# Shaping a minibinder against a RelE/ParE family toxin

The binder covers a surface formed by two helices and a neighbouring strand of a bacterial type II toxin-antitoxin system RelE/ParE family toxin. This surface has a hydrophobic centre, bordered by glutamates and exposed backbone.

Target sequence: MSHRVYIRPEAEQDIEDAAAWYTQQRPGLGQAFLDEVVKSFEQIAEEPRLYPIVHRDTRRALINRFPFGVFYRIEPDFIVIVAVMHGSRDPQRWKQRT

Starting binder: NEDEDDPNFQAYLIIIKIMAKNLIRILEKSKLTKKVKKLIKDIKKFIKELKKALKSEDYSEKRVEKAKKKLKKKQKIAKKLLQ

Folding the sequences together gives this model.
């Protein structure tokens, strides 16, 4: 099975928006968030079936130290990141992308 | 083969692009000296290069490593300018 990680445009925007918000809160916080996002993607690529399914075939991996989830699906040849969202956001915001 | 052998190249280029955009936001909040403005223009050019590589799906370990080095250099210059 493929462990290649592909980031959908919507998830890219999620990550960019969160990083910008954290940068406004404190120097270096946006960079710290992005570092943890990369670590999460690497962990998902390494063990894609470790994390629980939360809706249909969409799984959620929690980002270390930040209250965000990485929502992804396993495709035959790759892993697609569909959303990166704060845990307090309405679940429909990522569910409608599945 | 260079096209799909490494599982994370597309993701790394995207994150590097986001980090570059975030660096611009930091610099734009500072005093916009001539050197800061020049660095912002340089980072915008770098972002265009990343967008082109992503659009053409021309990924490789060499491209990712080169992009990491370029970003690190720009971050280092920014750190000095913002002191």
């Amino acid at each position: 099975m493929s462990h290649r990680v592909y980031i959908r445009p919507e998830a890219e925007q999620d990550i960019e928006d969160a990083a910008a918000w954290y940068t406004q809160q404190r120097p270096g916080l946006g960079q710290a968030f992005l570092d943890e996002v990369v670590k999460s993607f690497e962990q998902i690529a390494e063990e894609p079936r470790l994390y629980p399914i939360v809706h249909r075939d969409t799984r959620r991996a929690l980002i270390n130290r930040f209250p965000f989830g990485v929502f992804y699906r396993i495709e035959p040849d790759f892993i697609v990141i569909v959303a990166v969202m704060h845990g307090s956001r309405d679940p429909q915001r990522w569910k409608q992308r599945t | 083969n260079e096209d799909e052998d490494d599982p994370n190249f597309q993701a790394y280029l995207i994150i590097i692009k986001i980090m570059a955009k975030n660096l611009i936001r930091i610099l734009e909040k500072s005093k916009l000296t001539k050197k800061v403005k020049k660095l912002i223009k340089d980072i915008k050019k770098f972002i265009k290069e990343l967008k082109k590589a992503l659009k053409s799906e021309d990924y490789s370990e060499k491209r990712v490593e080169k992009a990491k080095k370029k970003l690190k250099k720009k971050q280092k210059i920014a750190k000095k300018l913002l002191q």

All structures and binding outcomes here are computed, not measured. Residues belong to the binder unless marked as the target's.

The binder's first helix supplies nearly the whole interface, with A11, I14, I15 and I18 over the hydrophobic centre. Changes lie in this helix unless noted. Each round starts from the best design so far, the incumbent, and is compared with it.

## 1. M19F and K21R

M19 rests against target L34, and K21 forms a salt bridge with target E16. The changes are predicted to be tolerated, ranking about level, so the incumbent stays.

F19 spreads across target Q31, L34 and D35, while R21 keeps the bridge. Losses elsewhere, including P7's backbone hydrogen bond to target V5, may offset the added packing.

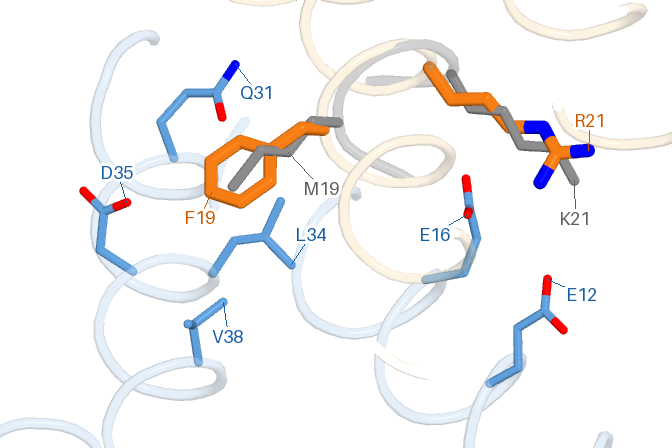
M19F and K21R near target E16, Q31, L34 and D35, with old side chains gray, new ones orange and target residues blue. The close-ups each come from a single predicted structure, whose polar contacts are dashed; the text counts only contacts that most of the models share.

## 2. I18V, N22G and R25T

I18 nestles among target I15, E16 and L34, N22 hydrogen-bonds to target T23, and R25 pairs with target E16 while touching target A20. The variant ranks worse and is dropped.

V18 no longer reaches target I15, and neither G22 nor T25 holds a contact. Shortening these side chains probably gives up too much interface.

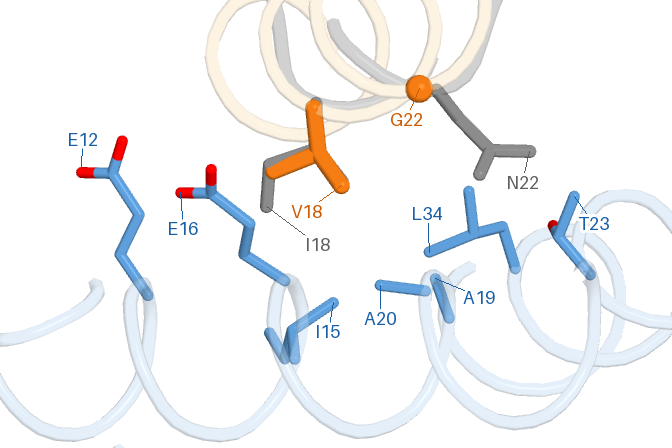
I18V and N22G near target I15, E16, T23 and L34.

## 3. P7D and I14H

P7 lies against target R4 and bonds to the backbone of target V5, while I14 covers target I7 and E12. This design is a poorer predicted binder.

D7 only grazes the strand. H14 keeps its neighbours and adds a hydrogen bond to target E12, which may not repay the cost of putting polar groups where nonpolar ones sat.

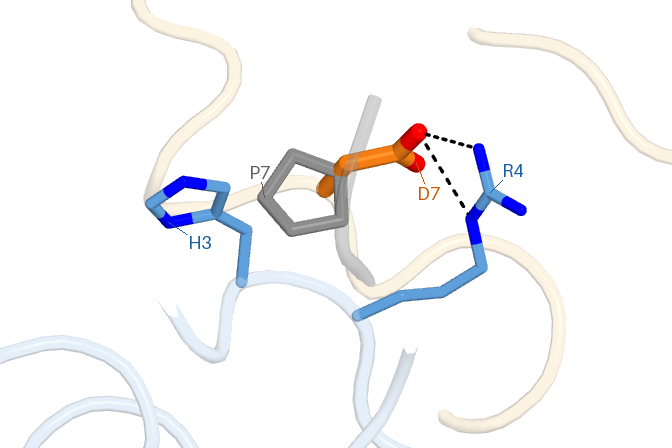
P7D beside target H3 and R4.

## 4. N8V and N22W

N8 touches target V5, and N22 hydrogen-bonds to target T23. Together, the changes are predicted to diminish binding greatly.

V8 meets target V5, F41 and E42, and W22 lies over target A19, A20 and T23. However, the hydrogen bond disappears, and binder I15 loses target I15 and F41. The bulky tryptophan may shift the helix off the hydrophobic centre.

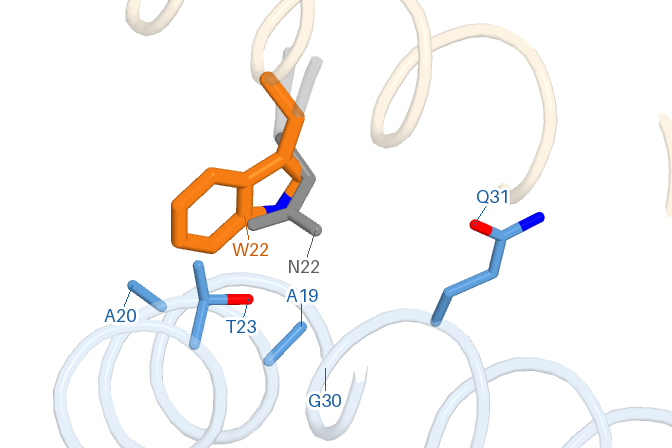
N22W beside target A19, A20 and T23.

## 5. R25Q and K55E

R25 forms a salt bridge with target E16 and touches target A20, whereas K55, in the second helix, has no lasting target contact. The variant ranks better and becomes the incumbent.

Q25 hydrogen-bonds to the backbone of target A20 and sits against target A20 and T23. N22 gains a bond to the backbone of target A19. This snugger fit may explain the gain, though E55, still without contacts, could contribute indirectly.

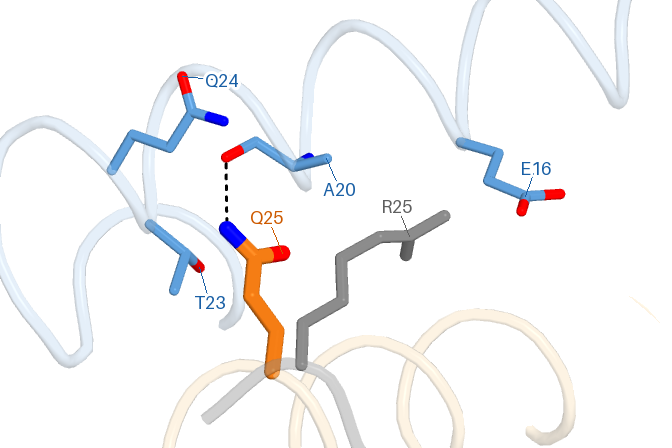
R25Q near target E16, A20, T23 and Q24.

## 6. E4R and K17V

E4 has no stable partner on the target, while K17 pairs with target E12. The result is expected to be a weaker binder.

Neither new residue engages the target, making the lost salt bridge the likeliest cause.

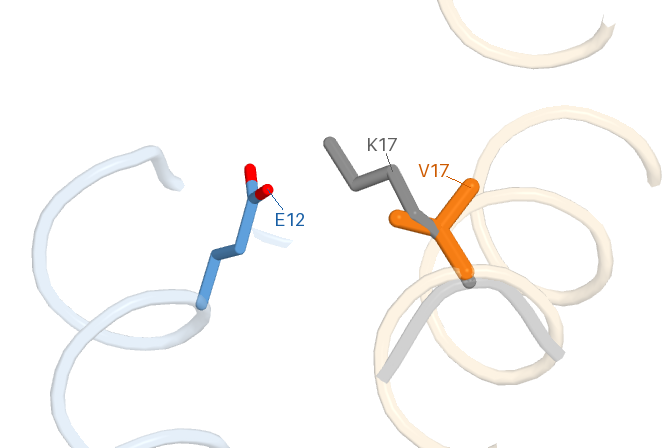
K17V opposite target E12.

## 7. K17A and K21H

These lysines form salt bridges with target E12 and E16, respectively. With both replaced, the design ranks far worse.

A17 is out of contact, and H21, shorter than lysine and usually neutral, only brushes target E16. K29 gains a bond to the backbone of target T23, but Q10 loses its bond to target I7. Leaving the glutamates unpaired probably accounts for much of the drop.

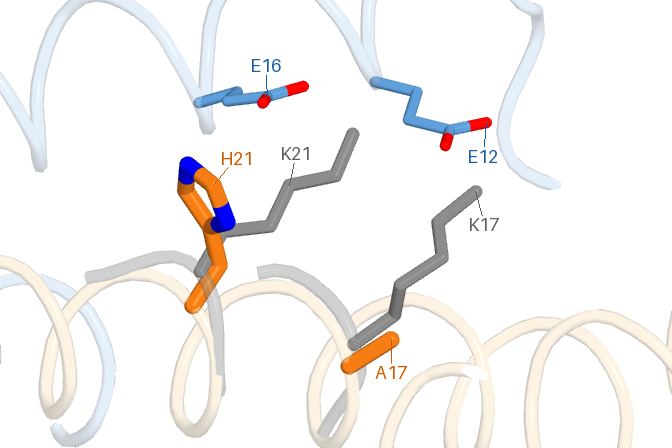
K17A and K21H opposite target E12 and E16.

## 8. I15S, K17H and K21R

Binder I15 sits among target I7, I15, V38 and F41, while the lysines pair with target E12 and E16. The combination is predicted to be severely damaging.

The binder cannot be placed reliably, so its new contacts are unknown. Since K21R appears tolerated in round 1, suspicion falls on the small, polar serine in the hydrophobic centre and the lost charge at position 17.

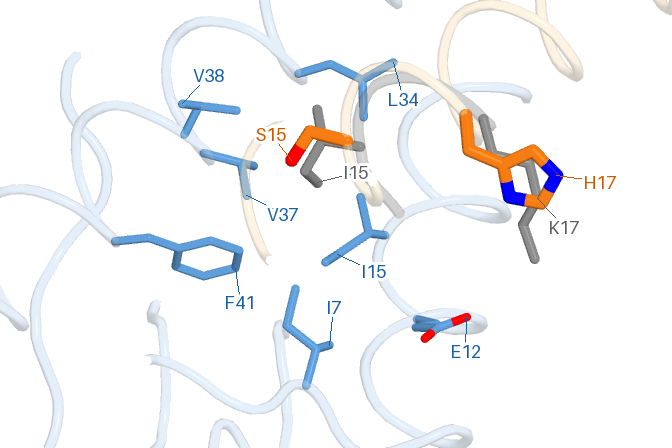
I15S and K17H with target I7, E12, I15, V38 and F41.

## 9. P7N and M19S

In the incumbent, P7 touches target H3 and R4. M19 lies against target Q31 and L34, with a backbone hydrogen bond to the former. The changes are predicted to boost binding, and both are carried forward.

N7 stays against target R4, and S19 hydrogen-bonds to target Q31, which Q75 in the third helix releases. Position 19 apparently needs no large hydrophobic group, although either change could supply the gain.

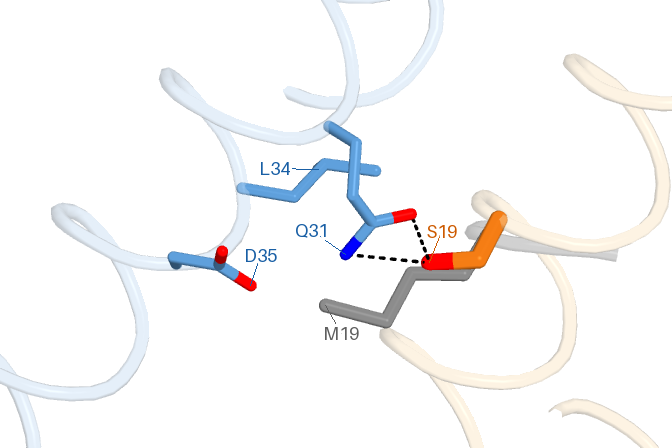
M19S near target Q31, L34 and D35.

## 10. N8W and K17G

N8 touches target V5 and bonds to its backbone, and K17 pairs with target E12. This variant ranks worse.

W8 spans target V5, F41, E42 and A45, but G17 contacts nothing on the target. The missing salt bridge, perhaps with glycine's tendency to loosen helices, seems to outweigh the broader packing.

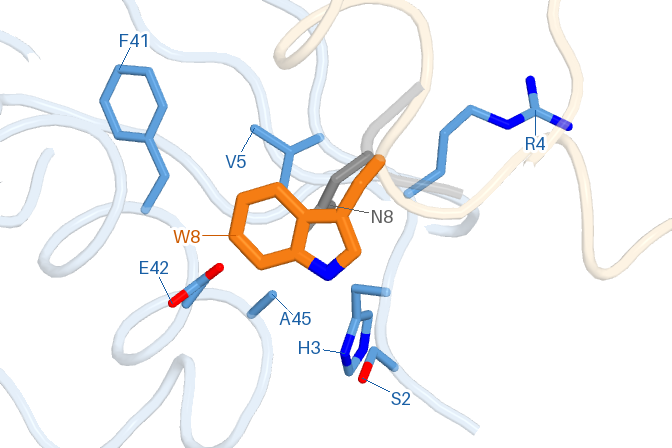
N8W near target V5, F41, E42 and A45.

## 11. I18Y and K21L

I18 fits between target I15, E16 and L34, and K21 pairs with that same glutamate. The outcome is a far poorer predicted binder.

No dependable arrangement of the complex emerges. Tyrosine may be too large for this space, and leucine cannot form a salt bridge.

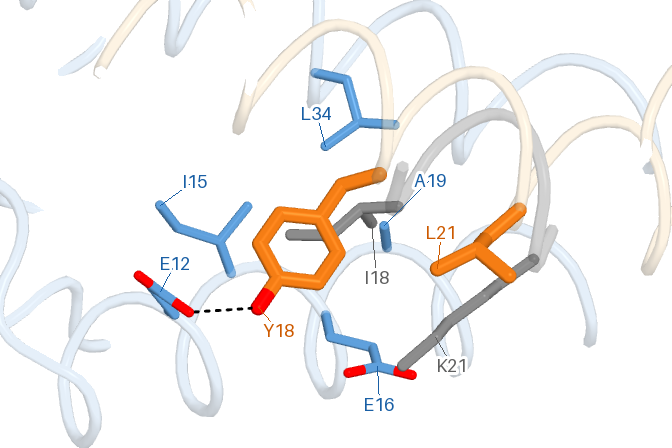
I18Y and K21L with target I15, E16 and L34.

## 12. I18K and K29A

I18 again starts against target I15, E16 and L34, while K29 just skims target Q24. The design is expected to be a much weaker binder.

K18 gains salt bridges to target E12 and E16 but loses target I15, and both N8 and Q10 lose their bonds to the target strand. Extra charge pairing apparently cannot replace a hydrophobic fit here.

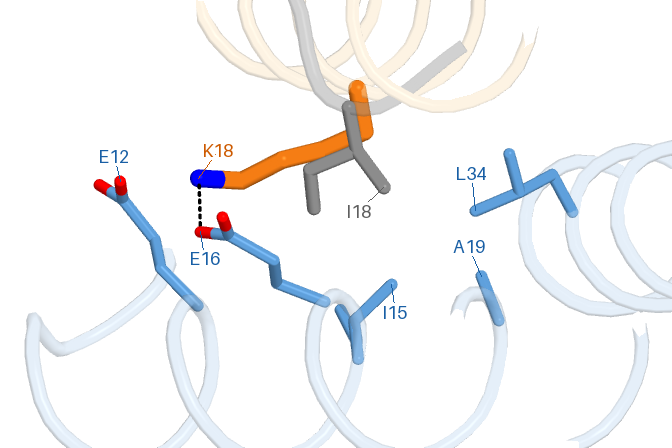
I18K among target E12, I15, E16 and L34.

## 13. Q10L, Y12D and K21R

Q10 touches target Y6 and bonds to the backbone of target I7. Y12 touches target V38 and bonds to target E42, and K21 pairs with target E16. The variant ranks far worse.

R21 preserves its bridge, but L10 retains only target Y6, and D12 hardly reaches target V38. The lost hydrogen bonds probably matter, and target E42 may repel the aspartate.

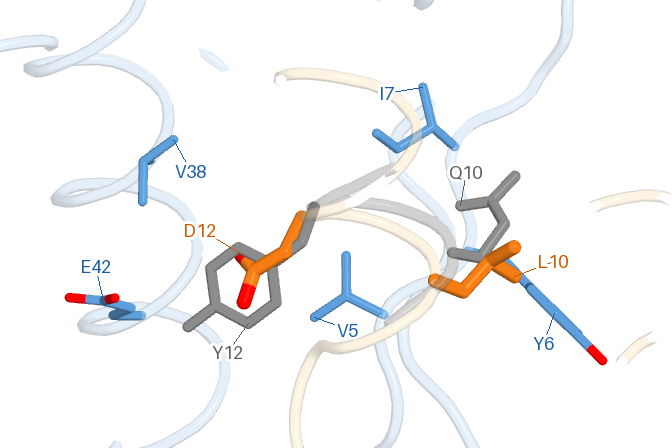
Q10L and Y12D near target Y6, I7, V38 and E42.

## 14. I14L, I26L and Q75M

I14 covers target I7 and E12, I26 meets target T23 and P27, and the third helix's Q75 grazes target Q31. These changes are predicted to diminish binding sharply.

L14 keeps the same neighbours, L26 loses target P27, and M75 holds no contact. N8 and Q10 also lose their bonds to the target strand. Leucine's different branching may unsettle the helix, but no single change can be blamed.

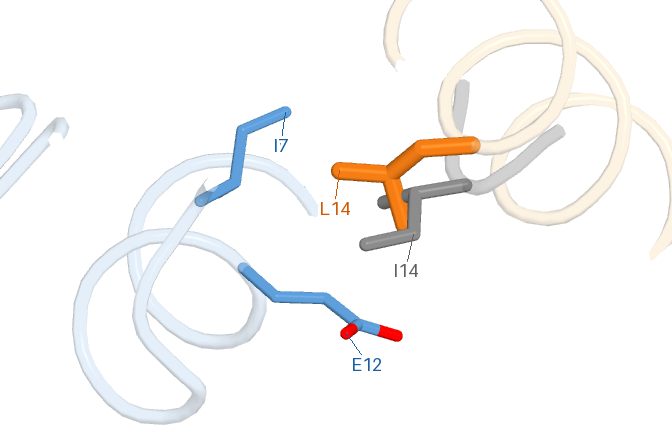
I14L beside target I7 and E12.

## 15. N8L, A11P and I18L

N8 touches and bonds to target V5, A11 touches target I7, and I18 contacts target I15, E16 and L34. The set is predicted to be advantageous and joins the incumbent.

L8 trades its hydrogen bond for packing across target V5, F41, E42 and A45. P11 covers target V5 and I7, L18 keeps its partners, and N7 gains a backbone hydrogen bond with target V5. Fuller nonpolar coverage plausibly explains the gain. Proline often disrupts helices, but may be accommodated this near the helix's start.

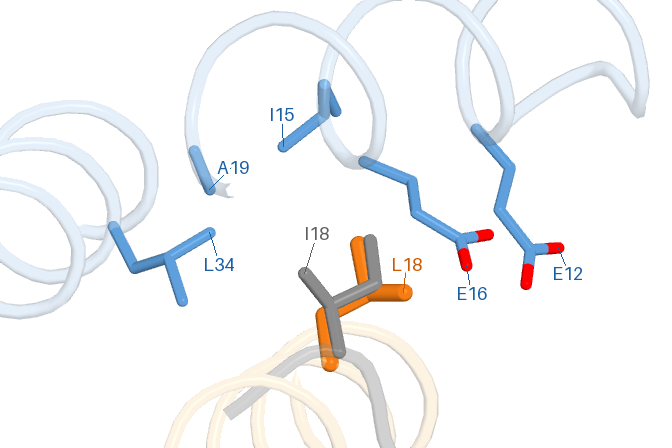
I18L among target I15, E16 and L34.

## 16. P11K and I15L

P11 rests on target V5 and I7, and binder I15 contacts target I15, L34, V38 and F41. The variant ranks worse and is set aside.

K11 exchanges target I7 for target F41, and L15 exchanges target I15 for target V37. N7 and L8 both lose their hold on target V5. A charge on nonpolar surface and a reshaped central side chain could each disturb the fit.

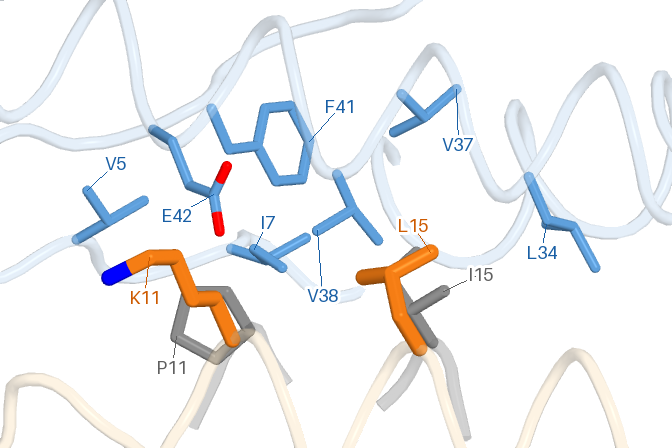
P11K and I15L near target V5, I7, V37 and F41.

## What this target wants

The best design is the one from round 15. It carries P7N, N8L, A11P, I18L, M19S, R25Q and K55E, ranks far better than the start, and has a confidently predicted interface.

Final binder: NEDEDDNLFQPYLIIIKLSAKNLIQILEKSKLTKKVKKLIKDIKKFIKELKKALESEDYSEKRVEKAKKKLKKKQKIAKKLLQ

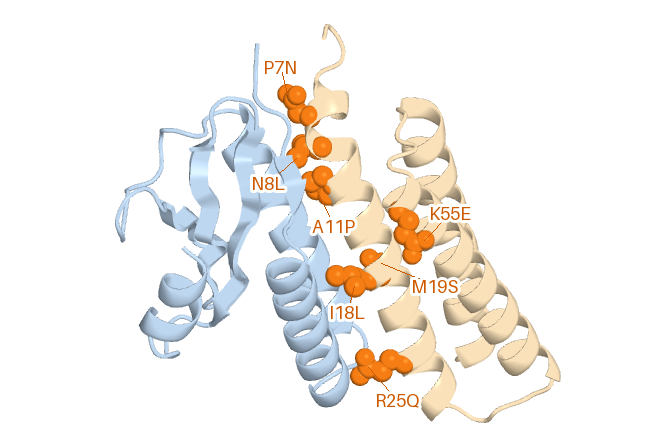
The final complex, with the target pale blue, the binder pale orange and side chains that differ from the start as orange spheres.

The predictions favor a helix with a closely fitted nonpolar face: L8 and P11 by target V5, I14 on target I7, and I15 and L18 against target I15 and L34. Beside this face, they favor positive charges at positions 17 and 21, opposite target E12 and E16. Every variant lacking K17 ranks lower, though each also carries other changes.

Around the rim, the favored designs make hydrogen bonds: N7 and Q10 to the target strand's backbone, Y12 to target E42, S19 to target Q31, N22 to target T23, and Q25 to the backbone of target A20.

Because the changes come in groups, the warnings are inferences. The predictions disfavor polar or charged residues in the hydrophobic centre, large aromatics at positions 18 and 22, unpaired target glutamates at E12 and E16, and even conservative swaps when they loosen the hold on the target strand.